# Fitting a nanobody to a DUF2130 protein

How do you cover an oily patch of protein while accommodating the charges that sit beside it? That is the problem posed by this site on a DUF2130 domain-containing protein from Mycoplasmatota, where strands, loops and a helix mix hydrophobic side chains with acidic and basic ones.

The target: MIVKNEDELKGTKGDFIFKVYAEEEKQNLLLSVMCEMKSEQLNSHNKKKNSDHYKKLDDDRNKKNLDYALLVSELESDSNDSLIYRVNEYKDMFVIRPMYFISFLGVLETIALKYKDLKLNRLQQEIMFKEKQDILDEFEEFKNNLLDNALKHIDTKVNEINKSAETIKKEANKILEATELVINKHLNTVRNKINNFKIEKVLESQKN

The starting nanobody: EVQLVESGGGLVQAGGSLRLSCVASGITVSLDALAWYRQPPGNERDWVATIYRDNFSYADSVKGRFTVSRDNAKNTLYLQMNSLEPEDTATYYCWDIQTSIWGQGTLVTVSS

Predicted complex (target, then binder):
């Protein structure tokens, strides 16, 4: 359930903040995400890398005490067409391409709902505080491992597809270039035959 | 194929109001993740507001003065701008986050 998204900047900034509440009354915050958007600027000679933005994004998140950090990035497009990964240097920080935005936020919402269920799940019998904390710690480890494996698998498969697409593009360009060369060579041959016709006819008519 | 077209810009005196529209056309475009940016003359594009489903975010410089709304039946995102200041002078763009498609922009000039 999405109730409210409010950008609260107190000496720091990001492009936008997403907050999702479990209830219409906005009492139980389910998910909070500091998002920063990066677009490739035209004619820039100093192209920034995604990693140039991690520290600022983390600082902005921590100042506002938000759960997740998400860099939605078009940067580094010429080196890798697929970009979806967890940033190991910072807790719960991710980099994605814009096309994954809605789907990835859906994953974060699902994770947040599971945390809520685990925290509020008192089981049918009372659980000692230690046992409850152990369950939450185990889910945290499960979550991180699952995300790392799933995102790595997605990245690998998308990179394989992109490499194949680039190979097809290169071969298509070679075909187009070869076609252009054949057309131009043929036109040059026609011009040459026209030029030679005048010479050959004159010589032929003069000998006989 | 997917296009975003902004409109509603113009010249307005300080303290006035304008409503910008962003109409999405072409292959079905979701109005679930869109943003407004602005580019003041000679400057870089600055974030103004974002809509994600029913969530709305605003830059501090426009909070309380600007309101985003949408009409899904018309595939249109709106930016209501009130209490305009000369510093709001810019070309305003809407941006579809997932396709990374920008509109062509609509110029807003706020005279003092």
């Amino acid at each position: 359930m999405i109730v409210k998204n409010e950008d609260e900047l107190k000496g720091t900034k990001g492009d936008f903040i997403f907050k999702v509440y479990a209830e219409e009354e906005k009492q139980n915050l389910l998910l909070s995400v500091m998002c920063e958007m990066k677009s490739e600027q035209l004619n820039s000679h100093n192209k920034k890398k995604n990693s140039d933005h991690y520290k600022k994004l983390d600082d902005d998140r921590n100042k506002k005490n938000l759960d997740y950090a998400l860099l939605v990035s078009e940067l580094e497009s010429d080196s890798n067409d697929s970009l979806i990964y967890r940033v190991n240097e910072y807790k719960d920080m991710f980099v994605i391409r814009p096309m994954y935005f809605i789907s990835f936020l859906g994953v974060l919402e699902t994770i947040a709902l599971k945390y809520k269920d685990l925290k509020l799940n008192r089981l049918q019998q009372e659980i000692m505080f230690k046992e409850k904390q152990d369950i939450l710690d185990e889910f945290e480890e499960f979550k991180n491992n699952l995300l790392d494996n799933a995102l790595k698998h997605i990245d690998t498969k998308v990179n394989e597809i992109n490499k194949s697409a680039e190979t097809i593009k290169k071969e298509a360009n070679k075909i187009l270039e070869a076609t252009e060369l054949v057309i131009n060579k043929h036109l040059n041959t026609v011009r040459n035959k026209i030029n030679n016709f005048k010479i050959e006819k004159v010589l032929e008519s003069q000998k006989n | 194929e997917v296009q975003l077209v902004e409109s509603g810009g113009g010249l307005v005196q300080a303290g006035g109001s304008l409503r910008l529209s962003c109409v999405a056309s072409g292959i079905t475009v979701s109005l679930d993740a869109l943003a407004w940016y602005r580019q003041p003359p000679g400057n870089e594009r600055d974030w103004v507001a974002t809509i994600y489903r029913d969530n709305f975010s605003y830059a501090d410089s426009v909070k309380g003065r600007f309101t985003v709304s949408r009409d899904n039946a018309k595939n249109t995102l709106y930016l209501q701008m009130n209490s305009l200041e000369p510093e709001d002078t810019a070309t305003y763009y809407c941006w579809d986050i997932q396709t990374s498609i920008w509109g062509q922009g609509t110029l807003v000039t706020v005279s003092s």

Residues are numbered sequentially along each chain, with no antibody numbering scheme. All structures and changes in binding here come from computation, not experiment.

The binder starts with its three recognition loops, CDR1 to CDR3, against the target, helped by framework residue W47. Each step makes one or more swaps in the current lead, the best design so far.

## Step 1: N55F

Problem: Binder N55, in CDR2, rests against target I2. What does N55F do to the strength of the complex?

Solution: It is predicted to weaken it greatly. The variant has no reliable placement on the target, though a phenyl ring may be a poor substitute for a compact polar amide.

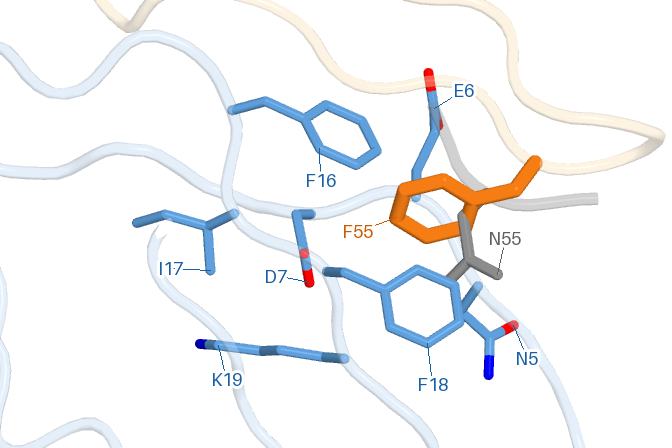
N55F near target F16, I17 and F18, with the old side chain gray, the new one orange and target residues blue. These views use one predicted model apiece and draw its polar contacts as dashes; the text counts only contacts that most of the models share.

## Step 2: Y52T

Problem: Binder Y52, in CDR2, lies against target I2, F18 and L105. Is Y52T good or bad for binding?

Solution: Very bad, by prediction. The new contacts are uncertain, but threonine is probably too small to cover the hydrophobic surface that the ring spans.

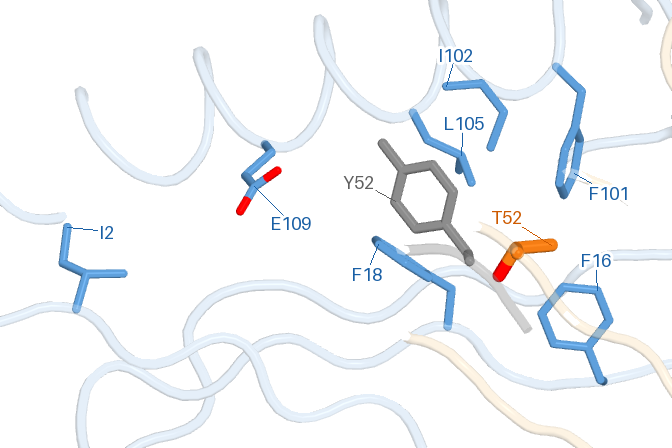
Y52T among target I2, F18, I102 and L105.

## Step 3: R53H

Problem: Binder R53, in CDR2, forms a salt bridge with target E109. How does R53H change affinity?

Solution: It lowers predicted affinity and leaves the binding geometry unclear. Histidine is shorter and mostly neutral, so it likely gives up the charge pairing.

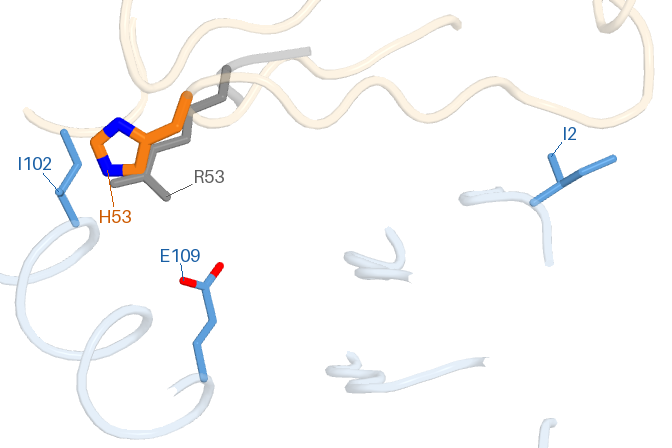
R53H with target I2, I102 and E109.

## Step 4: N55S/Y58F/I97D

Problem: Binder N55 meets target I2, binder Y58 in CDR2 has no consistent partner, and binder I97 in CDR3 leans on target F101. Does N55S/Y58F/I97D enhance binding?

Solution: No, computed binding is diminished, and no dependable arrangement emerges. Burying aspartate beside an aromatic ring could be costly, but the swaps cannot be judged separately.

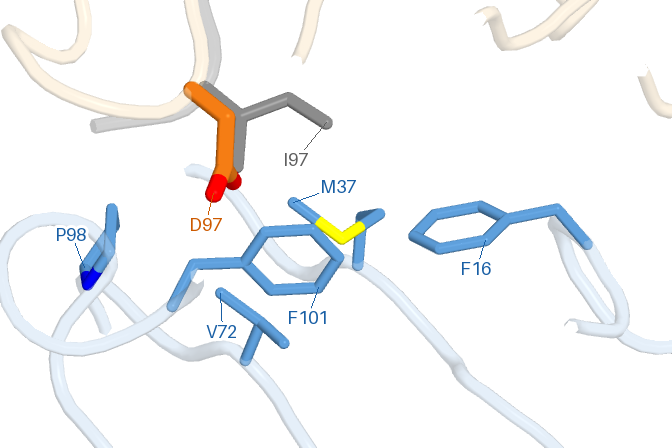
I97D, laid onto the earlier design's pose, near target F16, M37 and F101.

## Step 5: A33N/R53L/N55F

Problem: Binder A33, in CDR1, touches target F101 and I102, while binder R53 and N55 meet target E109 and I2, respectively. How does A33N/R53L/N55F change binding?

Solution: It severely erodes predicted binding, with no trustworthy structure to inspect. N55F is damaging alone, and removing the binder's charge at 53 may add to the harm.

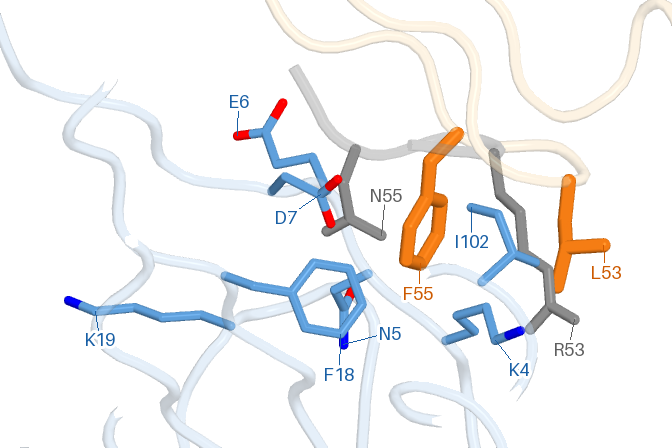
N55F and R53L near target F18, K19 and I102.

## Step 6: S57K/Y58N/A59R

Problem: In CDR2, binder S57 grazes target I17, while binder Y58 and A59 make no lasting contact. Does S57K/Y58N/A59R make the nanobody bind better?

Solution: No, it is expected to bind much worse. Its position is unresolved, so contacts cannot tell us whether added bulk, positive charge or something else is responsible.

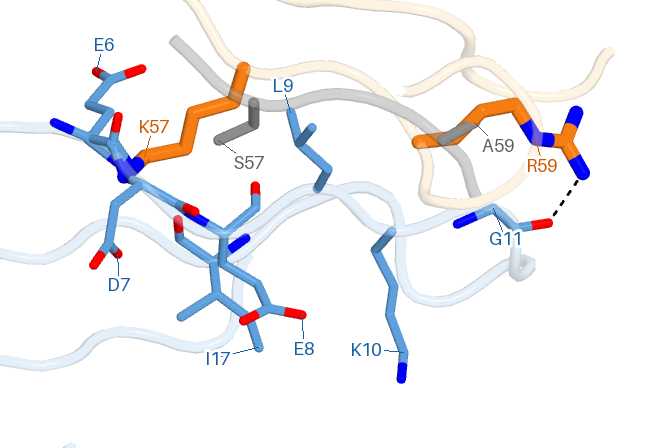
S57K and A59R near target E6, D7, E8 and I17.

## Step 7: S57A

Problem: Binder S57 has only that glancing contact with target I17. What does S57A do to the strength of the complex?

Solution: It weakens the modelled complex, whose geometry becomes uncertain. Alanine lacks only serine's hydroxyl, which suggests a polar role that the light contact does not reveal.

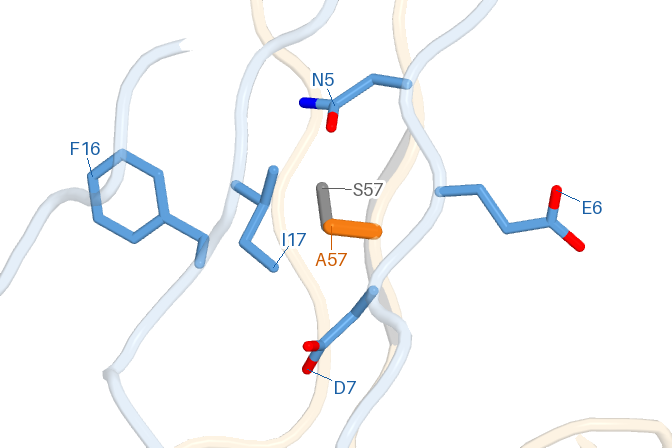
S57A, laid onto the earlier design's pose, near target F16 and I17.

## Step 8: N55Q/Y58H/I97N

Problem: Binder N55 and I97 touch target I2 and F101, respectively, while binder Y58 has no regular partner. Is N55Q/Y58H/I97N good or bad for binding?

Solution: Bad, by a large predicted margin, and without a convincing bound structure. A longer amide at 55 or a polar group at 97 might contribute.

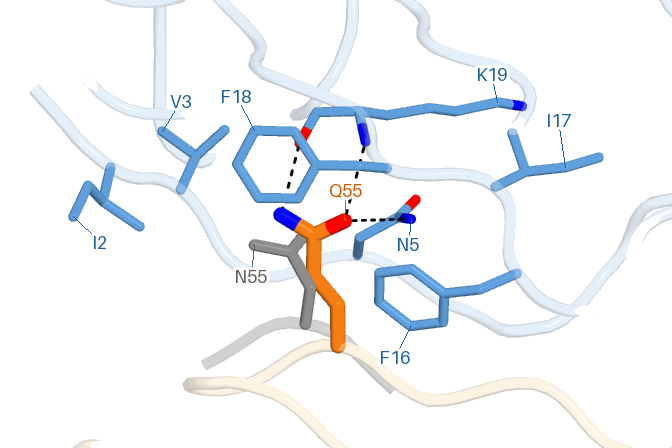
N55Q near target I2, F16, F18 and K19.

## Step 9: Y58G

Problem: Binder Y58 carries a large ring that does not steadily engage the target. How does Y58G change affinity?

Solution: Predicted affinity stays about the same. The binder shifts, and glycine finds no partner either, suggesting that this side chain is dispensable. The starting design remains the current lead.

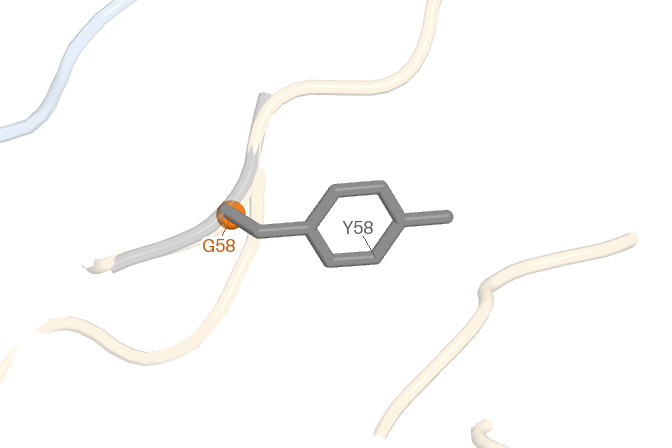
Y58G, with the old binder laid onto the new pose and no target residue close enough to draw.

## Step 10: N55G

Problem: Glycine removes the side chain that binder N55 sets against target I2. Is binding enhanced by N55G?

Solution: No, it is greatly diminished in the prediction, and the binder cannot be placed reliably. Since both phenylalanine and glycine lose here, bulk alone is an unlikely explanation. Asparagine may help shape the loop.

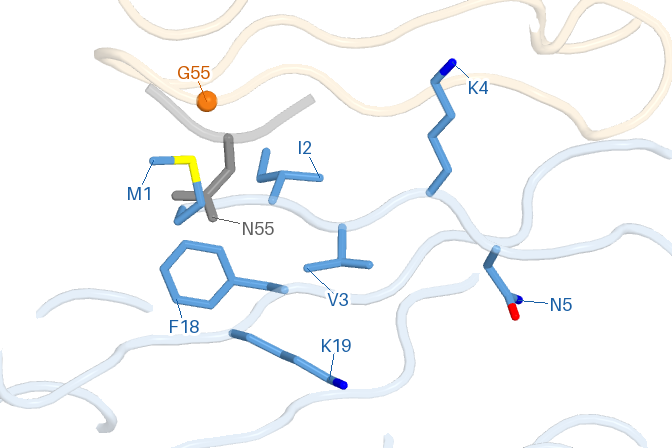
N55G near target I2, V3, F18 and K19.

## Step 11: S100D

Problem: Binder S100, in CDR3, hydrogen-bonds to target E74. Briefly, how does S100D change binding?

Solution: It erodes computed binding. The resulting geometry is doubtful, but aspartate would replace a hydrogen-bond donor with a negative charge, probably repelling the glutamate.

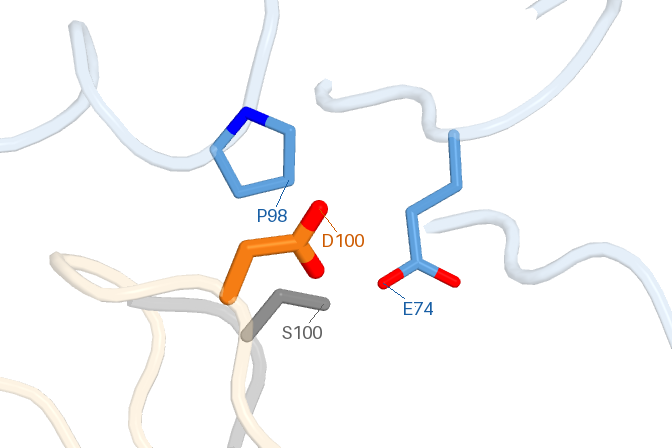
S100D beside target E74 and P98.

## Step 12: D32E

Problem: Binder D32, in CDR1, just brushes target I102. Does D32E make the nanobody bind better?

Solution: Yes, predicted binding goes up, and this becomes the current lead. Glutamate still only skims target I102, but the binder shifts. Its W47 gains target G14, its Y52 and N55 gain target F16, and its A33 loses target I102. The local contact explains little, so the benefit may come from this repositioning.

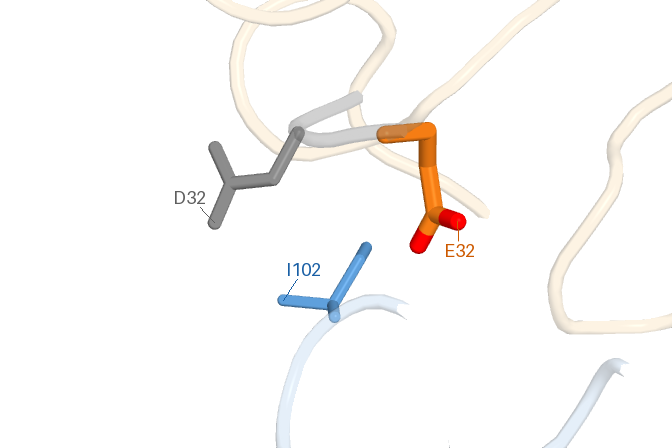
D32E beside target I102.

## Step 13: S100T

Problem: In the current lead, binder S100 still hydrogen-bonds to target E74. What does S100T do to the strength of the complex?

Solution: It is predicted to strengthen it, and the swap is kept alongside D32E. The binder moves, and its T100 nestles against target E74 and P98. Threonine's extra methyl group plausibly supplies packing that outweighs the former hydrogen bond, without aspartate's charge.

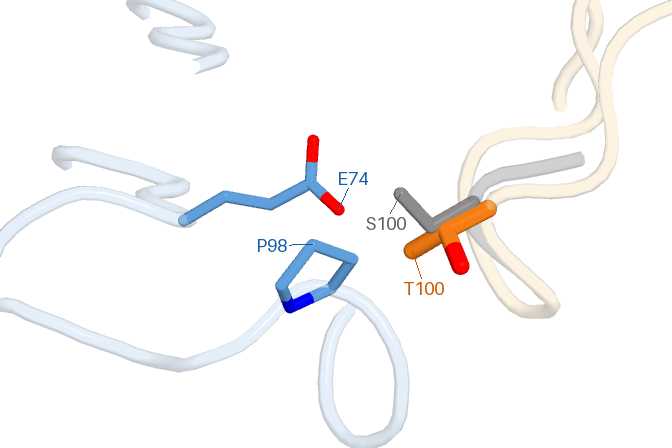
S100T beside target E74 and P98.

## Step 14: A33L/I51R/F56R

Problem: Binder A33 now rests on target F101, while binder I51 and F56, in CDR2, lightly touch target F16. Is A33L/I51R/F56R good or bad for binding?

Solution: Very bad, as computed, so the current lead stands. Binder L33 reaches target F101 and I102, but neither arginine finds a steady partner. As the binder shifts, its Y37 gains target F16, and its W47 trades target K13, G14 and D15 for K10 and G11. Charges replacing hydrophobic residues may disturb CDR2, though no single swap can be blamed.

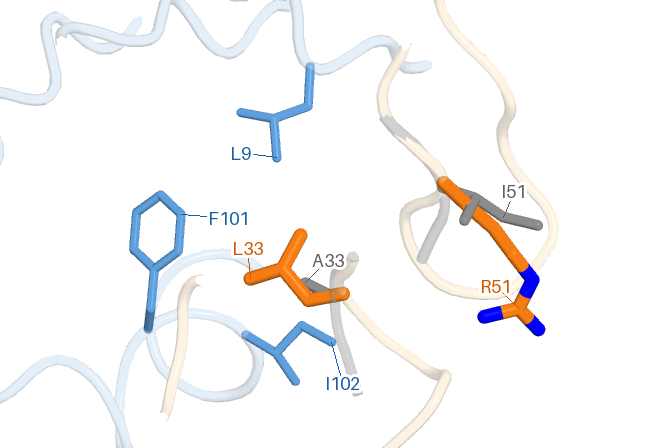
A33L and I51R, with the old binder laid onto the new pose, near target L9, F101 and I102.

## Step 15: L31T/Y52W/R53K

Problem: Binder L31, in CDR1, grazes target I102. Binder Y52 covers target F16, F18, I102 and L105, while binder R53 touches target F18 and pairs with E109. How does L31T/Y52W/R53K change affinity?

Solution: It raises predicted affinity, and all three swaps join the current lead. Binder W52 spans target F18, V20, I102, L105 and E109, binder K53 keeps the salt bridge, and binder T31 remains peripheral. With another shift, binder A33 gains target F18, and binder W47 leaves target K13, G14 and D15 for F16 and I17. The broader ring may bridge strand and helix better, but the credit belongs to the combination.

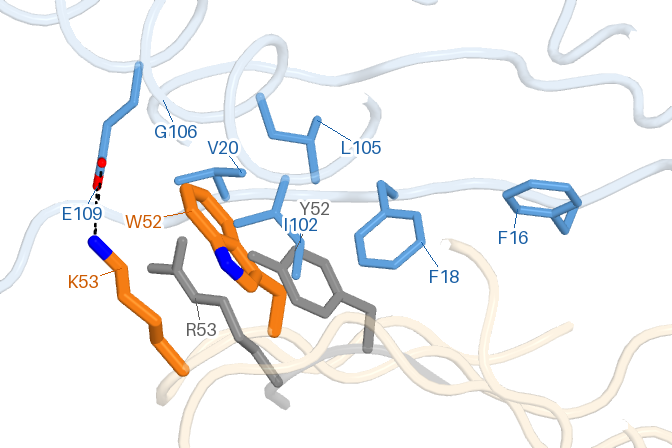
Y52W and R53K among target F18, V20, L105 and E109.

## The result: L31T/D32E/Y52W/R53K/S100T

The best design overall is predicted to bind far better than the start, and its interface is modelled with confidence.

Its sequence: EVQLVESGGGLVQAGGSLRLSCVASGITVSTEALAWYRQPPGNERDWVATIWKDNFSYADSVKGRFTVSRDNAKNTLYLQMNSLEPEDTATYYCWDIQTTIWGQGTLVTVSS

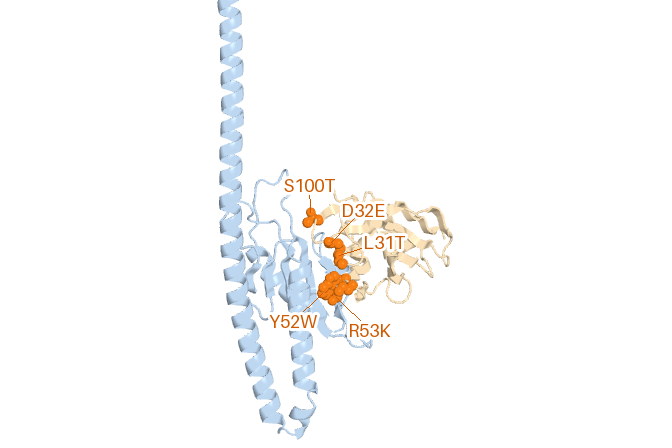
The whole final complex, with the target pale blue, the binder pale orange and side chains that differ from the start as orange spheres.

## What this target wants

The predictions favor hydrophobic cover over the target's strand residues F16 and F18 and helix residues F101, I102 and L105. A large aromatic at binder position 52 links these surfaces, supported by binder A33, W47, W95 and I97.

They also favor compact polar residues along the strand. In the final model, binder T50, N55 and S57 hydrogen-bond to the backbone of target I17, Y21 and K19, respectively, which may help explain why 55 and 57 resist change. Binder Q98 similarly engages the backbone of target I102.

Elsewhere, the preferred binder has a long, positive side chain at 53 facing target E109, neutral threonine at 100 near target M37 and P98, and glutamate over aspartate at 32. Its side chain at 58 appears to matter little.

The predictions argue against shrinking the binder's ring at 52, removing the charge at 53, replacing N55, losing the hydroxyl at 57 or putting an acid at 100. Polar residues at 97, larger ones at 33 and arginines at 51 and 56 also look risky, although that evidence comes only from combined swaps.